The target is a high-potential iron-sulfur protein from Gammaproteobacteria, a kind of small electron carrier. Its sequence, possibly just one domain, is: MEPDQSTGEQPTESSAADADADAADAQAGSQDASANETQPKLSEDSPQAKRLAYVHDADDVIASEQPRYEEGQQCTNCQLYQGTPDDEWAGCPLFAGKLVKGTGWCNAYAPRSG

The binder is an antibody Fv, with heavy chain (HC) and light chain (LC) each numbered sequentially. It starts as: VH: QVQLQESGPGLVAPSQSLSITCTVSGFSRTYPIANWVRQPPGKGLEWLGMILVDGNTAYNSALKSRLSISKDNSKSQVFLKMNSLHTDDTARYYCARIDSNFDEYWGQGTTLTVSS VL: DIVLTQSPASLSASVGETVTITCRASGNIGRYLAWYQQKQGKSPQLLVYSASNLDDGVPSRFSGSGSGTQYSLKINSLQPEDFGSYYCQHDDAFLNTFGGGTKLEIK

Structure prediction before any mutation:
């Protein structure tokens, strides 16, 4: 196993993903979100995404390949999603430095408690 | 240089409790997943449980009633506690951490001997 | 819970031989199977993830295959450093069951 070098920041679980209220949905695309989205969106083709079978749309999950998938699961209702259900893109601690899509899914999905 | 180190008591008496600490040192990284694995002398690997960065845990069902895994993200530490120790709990205990790039790191392990 | 059954439990082989180790899952685990190597006195090291993907730095003489409930690890042209124990693992984010292991010894 090769050691990795990292220029990463100290671990932090919060991101500034929450500032957009429902009023931002009245504009197609948010100007403030684009400035705040210097973090790149996770690519479905990246090694990290492939490792966890991440897709941008949970409806694209191939159920025969994903025994843990259940209809209705998506990032917005995953306990790791760092946004509100109204956020189209937000952080996920499994994909540090990248945004995941709220309608997405990966095999590390965990429902919110309660 | 990323290093994981387990530290624990080494020798404990039966019926007592175990506490082992796993510490990550070196370059800072986010480690969303931590696993605990043990290996009795001369035997195979046994998964004990895991903790996610958000505090969510899962445990080996055969050991669940005796295990507790917790963390302190500010110190890059993960803790394993096991109650009601038996001599069968004698093993090398490993911490394995997975970072946000999905690189996997194992400590050297720490030996626990349960003996009167 | 998924149970992984490895075979054989131990295997003797000579340098240069090709060996195959198998792992059977008690239920469908798709591609969520990993293989680990553990050399004597060392921590386990990941070899294969997602059934067939070699981890970085793993020699190409190792290959994993299988899906569903049947999986194999093949080691072509054994080298002296390949002797040790091998474990399959159900590689789920919340369940990480190991197989019983296969000890590979030099003949």
């Amino acid at each position: 196993m090769e050691p990795d070098q990292s220029t990463g920041e100290q671990p932090t679980e919060s991101s500034a993903a929450d500032a957009d209220a429902d009023a931002a949905d009245a504009q197609a695309g948010s100007q403030d979100a684009s400035a705040n989205e210097t973090q790149p969106k996770l690519s479905e083709d990246s090694p990290q995404a492939k490792r966890l079978a991440y897709v941008h749309d949970a409806d694209d999950v191939i159920a025969s390949e994903q025994p843990r998938y259940e209809e209705g699961q998506q990032c917005t209702n995953c306990q790791l999603y760092q946004g509100t259900p109204d956020d189209e893109w937000a952080g996920c601690p499994l994909f540090a430095g990248k945004l995941v899509k709220g309608t997405g899914w990966c095999n590390a999905y965990a429902p919110r408690s309660g | 240089q990323v290093q994981l180190q387990e530290s624990g008591p080494g020798l404990v008496a039966p019926s007592q409790s175990l506490s082992i600490t796993c510490t990550v040192s070196g370059f800072s990284r986010t480690y969303p997943i931590a696993n605990w694995v043990r290996q009795p002398p001369g035997k195979g690997l046994e998964w004990l449980g895991m903790i996610l960065v958000d505090g969510n845990t899962a445990y080996n069902s055969a050991l669940k009633s005796r295990l507790s895994i917790s963390k302190d993200n500010s110190k890059s530490q993960v803790f394993l506690k096991m109650n009601s120790l038996h001599t069968d709990d004698t093993a090398r205990y490993y911490c394995a951490r997975i970072d946000s790039n999905f690189d996997e790191y194992w400590g050297q392990g720490t030996t626990l001997t349960v003996s009167s | 819970d998924i149970v992984l059954t490895q075979s054989p439990a131990s295997l003797s082989a000579s340098v240069g031989e090709t060996v195959t180790i198998t792992c059977r899952a008690s239920g469908n685990i798709g591609r969520y199977l990993a293989w680990y190597q553990q050399k004597q006195g060392k921590s386990p090291q990941l070899l294969v993830y997602s059934a067939s993907n070699l981890d970085d730095g793993v020699p190409s003489r190792f290959s994993g295959s299988g899906s569903g409930t049947q999986y194999s690890l093949k080691i072509n042209s054994l080298q002296p450093e390949d002797f040790g124990s091998y474990y399959c693992q159900h590689d789920d984010a919340f369940l990480n069951t190991f197989g019983g292991g296969t000890k590979l010894e030099i003949k």

The site spans a helical stretch of the target bearing Gln48, Arg51 and Leu52, and loops around Arg68, Leu80, Leu94 and Ala108. Every structure and change in binding described here is computed rather than measured. Each variant is compared with the parent sequence, meaning the best design so far.

## LC I29G + F94W

LC Ile29, in CDR-L1, grazes target Pro67, while LC Phe94, in CDR-L3, rests on Arg68, Ala108 and Ala110. Together, the mutations increase predicted affinity, and both are kept. Gly29 stays at the margin, but Trp94 lies against Leu80 and Ala108 and hydrogen-bonds to the Ala108 backbone. Its larger ring, with an NH donor, plausibly helps, though this pair cannot separate the effects.

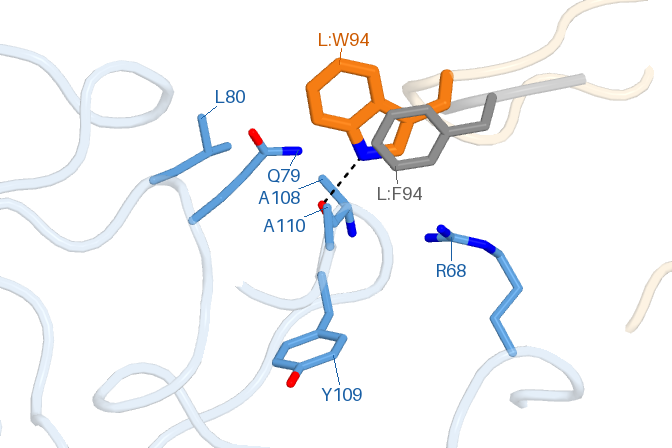
LC F94W near target Leu80, Ala108 and Ala110, with the old side chain gray, the new one orange and target residues blue. Dashes in these pictures mark polar contacts in a single prediction; the discussion ignores those that don't recur across predictions.

## LC Y32R

LC Tyr32, in CDR-L1, hydrogen-bonds to target Gln66 and also touches Pro67, Arg68 and Asn107. When Y32R is introduced, predicted binding is greatly weakened, and the mutation is dropped. No reliable pose emerges, but a positive charge so near target Arg68 may be repelled.

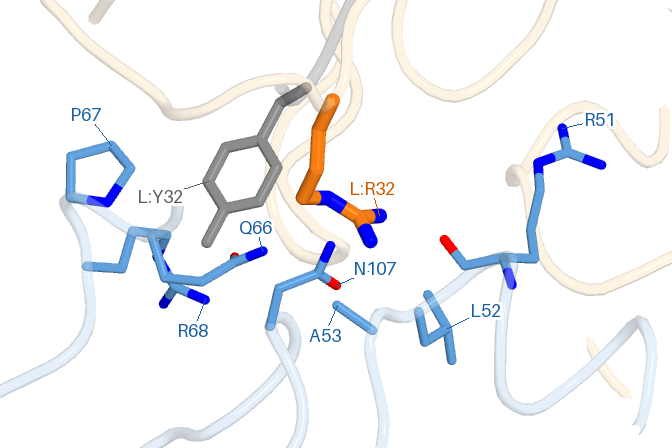
LC Y32R laid onto the parent pose near target Gln66, Pro67, Arg68 and Asn107.

## HC S100E

HC Ser100, in CDR-H3, makes a backbone hydrogen bond to target Gln48. With S100E, the models expect improved binding, so it joins the parent sequence. Glu100 makes the same bond, leaving the gain unexplained by contacts. A longer-range attraction to target Lys50 and Arg51 is one possibility.

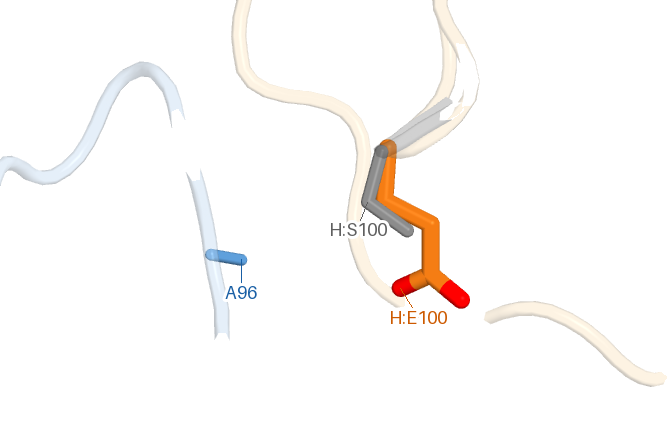
HC S100E beside target Ala96.

## HC F102I

HC Phe102, in CDR-H3, nestles against target Gln48, Arg51 and Leu52, with a backbone hydrogen bond to Arg51. The variant carrying F102I falls far short of the parent in predicted binding and is discarded. Ile102 loses both Leu52 and the hydrogen bond, suggesting that a short, branched side chain cannot replace the flat ring.

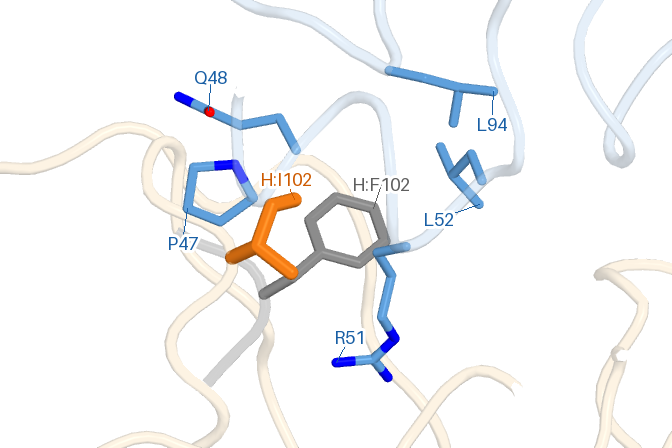
HC F102I among target Gln48, Arg51 and Leu52.

## HC F102Y

This mutation adds a hydroxyl to the same ring on the target helix. The change barely alters predicted affinity, and Phe102 stays. In a shifted pose, Tyr102 preserves the ring's contacts and adds a hydrogen bond to the backbone of target Leu94. That bond may only repay the cost of taking the hydroxyl out of water.

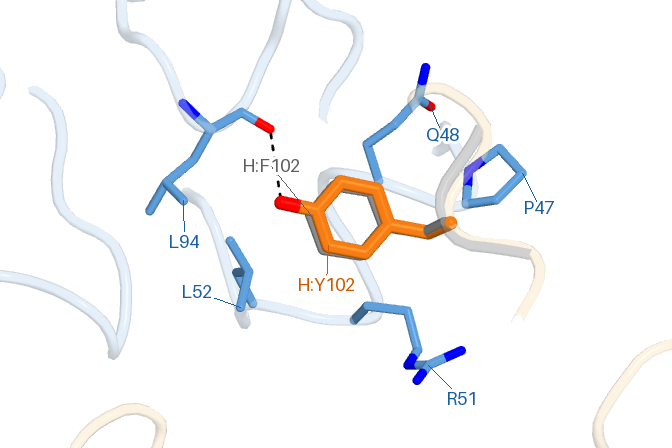
HC F102Y among target Gln48, Arg51, Leu52 and Leu94.

## HC N56K

HC Asn56, in CDR-H2, hydrogen-bonds to target Gln79. Introducing N56K leaves modelled binding essentially unchanged, so it is not adopted. The pose moves, and Lys56 lies along Gln79 and Leu80, apparently an even trade of a polar bond for packing.

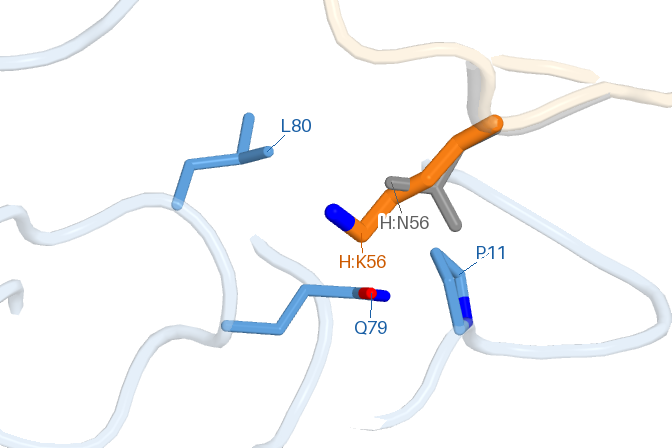
HC N56K near target Gln79 and Leu80.

## HC E100I + LC S50Y

HC Glu100 bonds through its backbone to target Gln48, and LC Ser50, in CDR-L2, brushes Lys50 and Arg51. These mutations would probably compromise binding, and neither is kept. Ile100 retains the bond and reaches Ala96, while Tyr50 makes only glancing contact. The binder shifts, separating HC Thr30 from target Ala96 and LC Arg31 from target Glu65. Either the lost charge or the added bulk could be responsible.

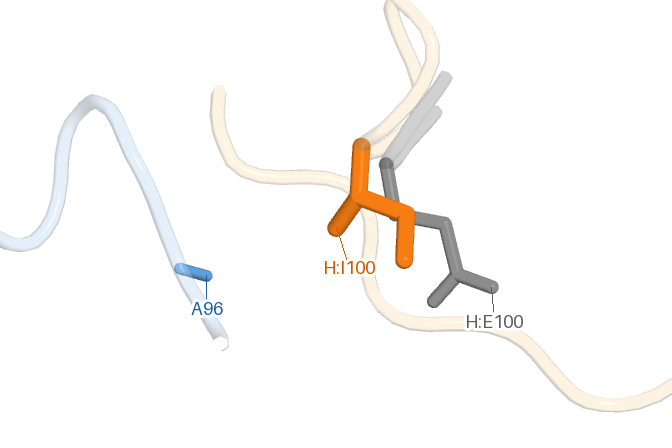
HC E100I beside target Ala96.

## HC D54L + LC A93Y

HC Asp54, in CDR-H2, touches target Pro93, and LC Ala93, in CDR-L3, sits against Ala108. This variant underperforms the parent in predicted binding and is set aside. Leu54 still meets Pro93, but Tyr93 contacts Leu52 instead of Ala108. In the altered pose, HC Asn101 gains a hydrogen bond to target Gln48, while HC Pro32 and Val53 lose Leu94 and Pro93, respectively. Tyrosine may be too bulky here, though its effect is not isolated.

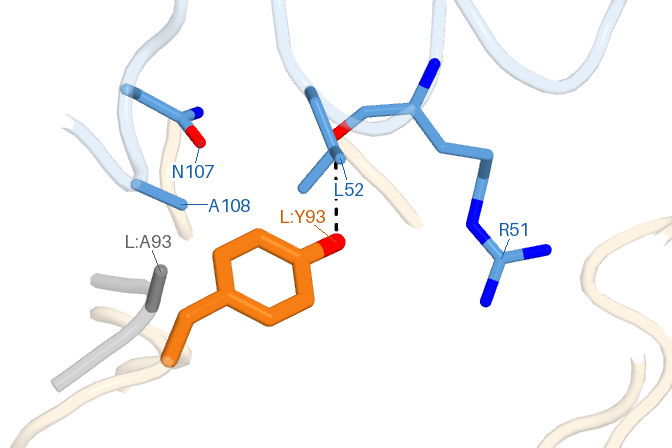
LC A93Y near target Arg51, Leu52, Asn107 and Ala108.

## HC V53S + LC A93V

HC Val53, in CDR-H2, leans on target Pro93, and LC Ala93 on Ala108. The paired change raises predicted affinity, and both mutations carry forward. Ser53 scarcely reaches Pro93, while Val93 remains on Ala108. The pose shifts, costing CDR-L1 contacts with target Glu65 and Pro67. Valine may fill the space by Ala108 more snugly, but the contacts alone do not explain the gain.

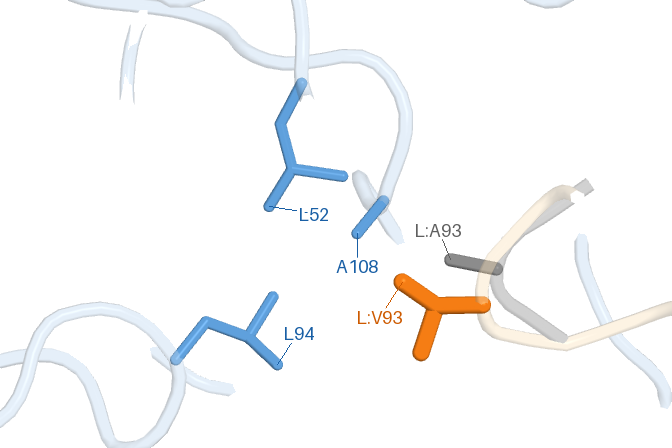
LC A93V near target Leu52, Leu94 and Ala108.

## HC T30H + LC W94G

HC Thr30, in CDR-H1, touches target Ala96. LC Trp94 covers Leu80, Ala108 and Ala110 and bonds to the Ala108 backbone. With both mutations introduced, predicted binding weakens sharply, and the parent stands. The complex cannot be modelled with confidence. Removing the whole indole ring is the likelier cause, although His30 may contribute.

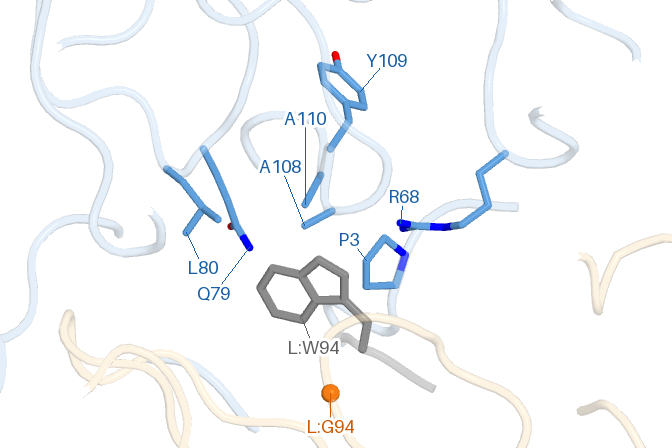
LC W94G laid onto the parent pose near target Leu80, Ala108 and Ala110.

## HC D54N

HC Asp54 rests against target Pro93. Swapping in its neutral counterpart would probably leave binding much as it is, so Asp54 remains. Asn54 holds the same contact, and a shift lets HC Asn56 hydrogen-bond to target Gln79. The charge at position 54 seems to matter little.

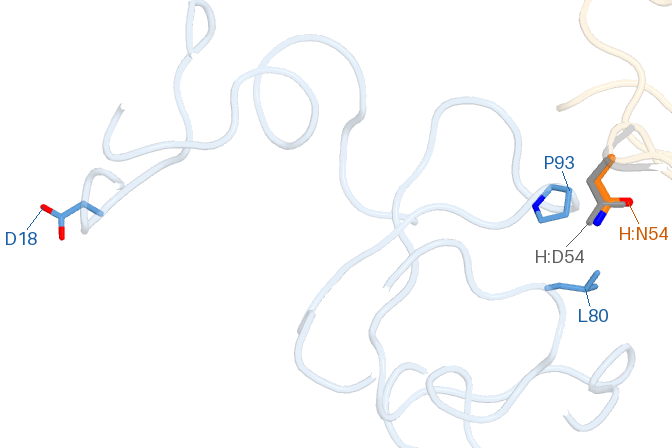
HC D54N near target Leu80 and Pro93.

## HC Y31Q + I33N

In CDR-H1, HC Tyr31 has no consistent target contact, while Ile33 presses on target Leu94. This variant trails the parent by a wide margin in predicted binding and is dropped. Gln31 skims Ala96, and Asn33 leaves Leu94 to bond with the Pro93 backbone. As the pose changes, HC Pro32 also loses Leu94, and LC Tyr32 loses target Gln66. Stripping the nonpolar cover from Leu94 is a likely cost, though Tyr31 might also support the loop.

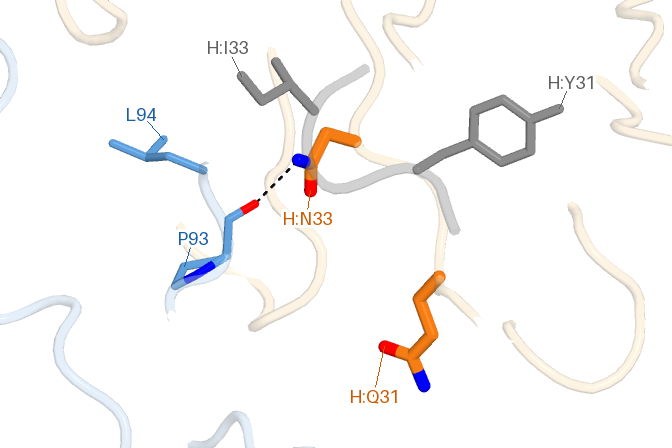
HC Y31Q + I33N near target Pro93 and Leu94.

## HC F102L

HC Phe102 still spans target Gln48, Arg51 and Leu52. The F102L change lowers predicted affinity and is not kept. Leu102 retains the backbone bond to Arg51 but misses Leu52, and HC Pro32 slips off target Leu94. Both aliphatic replacements lose Leu52 while tyrosine holds it, suggesting that the reach of a ring matters.

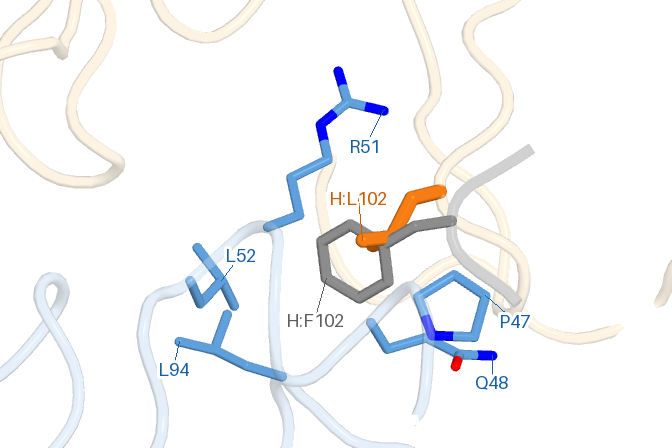
HC F102L among target Gln48, Arg51 and Leu52.

## LC Y32Q

LC Tyr32 now hydrogen-bonds to target Gln66 and lies against Asn107. When Y32Q is introduced, computed binding improves, and the variant becomes the parent. The binder resettles with Gln32 touching only Asn107, so added contacts cannot explain the result. A slimmer, neutral side chain may ease the fit without bringing arginine's charge.

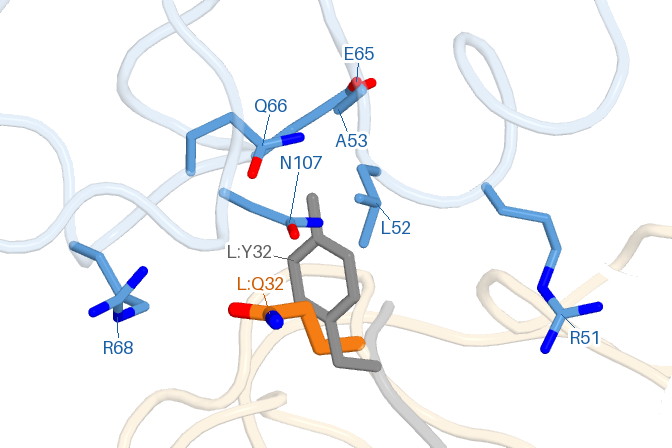
LC Y32Q near target Gln66, Arg68 and Asn107.

## HC S53V + LC R31Y

HC Ser53 only grazes target Pro93, and LC Arg31, in CDR-L1, lies against Glu65. Making both mutations would probably have little effect on binding, and neither is adopted. Val53 regains its packing on Pro93, and Tyr31 takes over the Glu65 contact. Each could be neutral, or their effects could cancel.

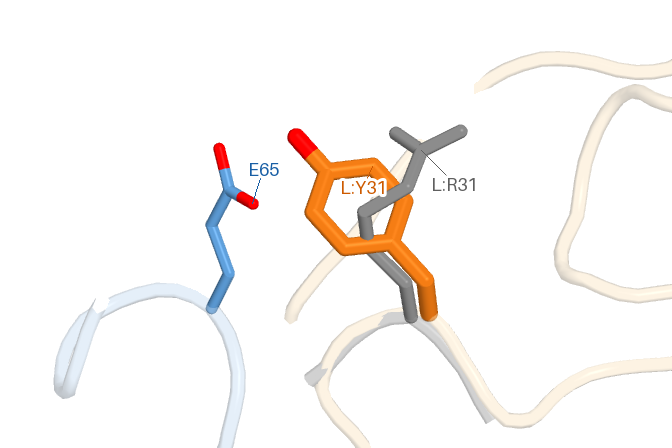
LC R31Y beside target Glu65.

## LC R31Y

Here LC Arg31, next to target Glu65, is replaced alone. The variant matches the parent in predicted binding, so Arg31 stays. Tyr31 touches Glu65 in a shifted pose, suggesting that a positive charge is unnecessary. By inference, HC S53V is also near neutral, which points to LC A93V as the likelier source of the earlier paired gain.

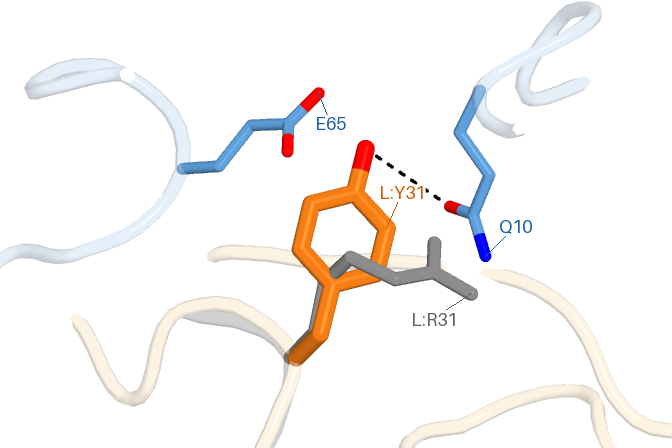
LC R31Y near target Gln10 and Glu65.

## LC W94F

LC Trp94 spreads over target Leu80, Ala108 and Ala110 and bonds to the Ala108 backbone. Reverting it to phenylalanine decreases predicted affinity, so tryptophan stays. Phe94 touches only Ala108 and has no side-chain donor. This single change supports the idea that the indole's breadth and hydrogen bond are useful here.

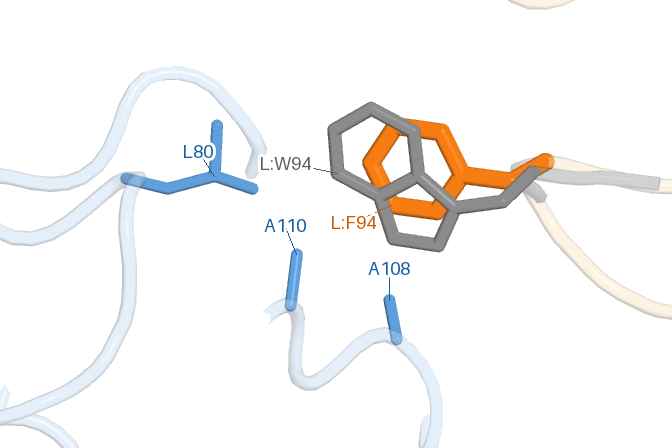
LC W94F near target Leu80, Ala108 and Ala110.

## The resulting design

The best design carries HC V53S + S100E and LC I29G + Y32Q + A93V + F94W. It is predicted to bind far better than the starting antibody, with a confidently modelled interface. Its sequence is: VH: QVQLQESGPGLVAPSQSLSITCTVSGFSRTYPIANWVRQPPGKGLEWLGMILSDGNTAYNSALKSRLSISKDNSKSQVFLKMNSLHTDDTARYYCARIDENFDEYWGQGTTLTVSS VL: DIVLTQSPASLSASVGETVTITCRASGNGGRQLAWYQQKQGKSPQLLVYSASNLDDGVPSRFSGSGSGTQYSLKINSLQPEDFGSYYCQHDDVWLNTFGGGTKLEIK

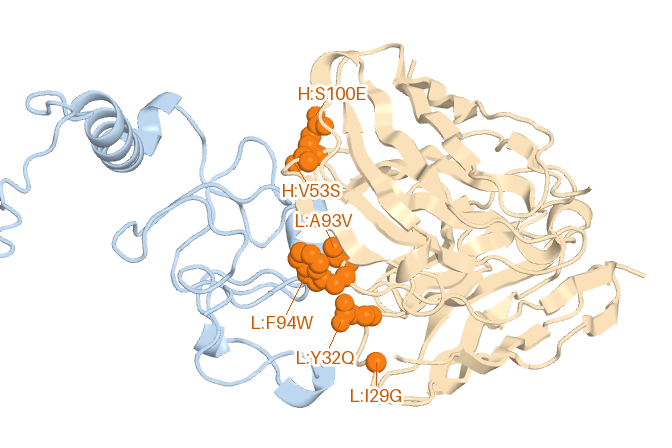
The whole final complex, with the target pale blue, the binder pale orange and side chains that differ from the start as orange spheres.

## What this target wants

The predictions favor an interface anchored by aromatic rings: phenylalanine or tyrosine at HC 102 against target Gln48, Arg51 and Leu52, and tryptophan at LC 94 across target Leu80, Ala108 and Ala110. They also favor glutamate at HC 100, neutral glutamine at LC 32 and, on evidence from paired mutations, valine at LC 93 and nonpolar cover of target Leu94 by HC Pro32 and Ile33. LC Asp92 forms a salt bridge with target Arg68 in both the starting and final models, but is never varied.

HC 53, 54 and 56 and LC 31 appear more tolerant. The predictions argue against aliphatic residues at HC 102, smaller ones at LC 94 and arginine at LC 32, and more tentatively against a polar residue at HC 33 or a bulky ring at LC 93.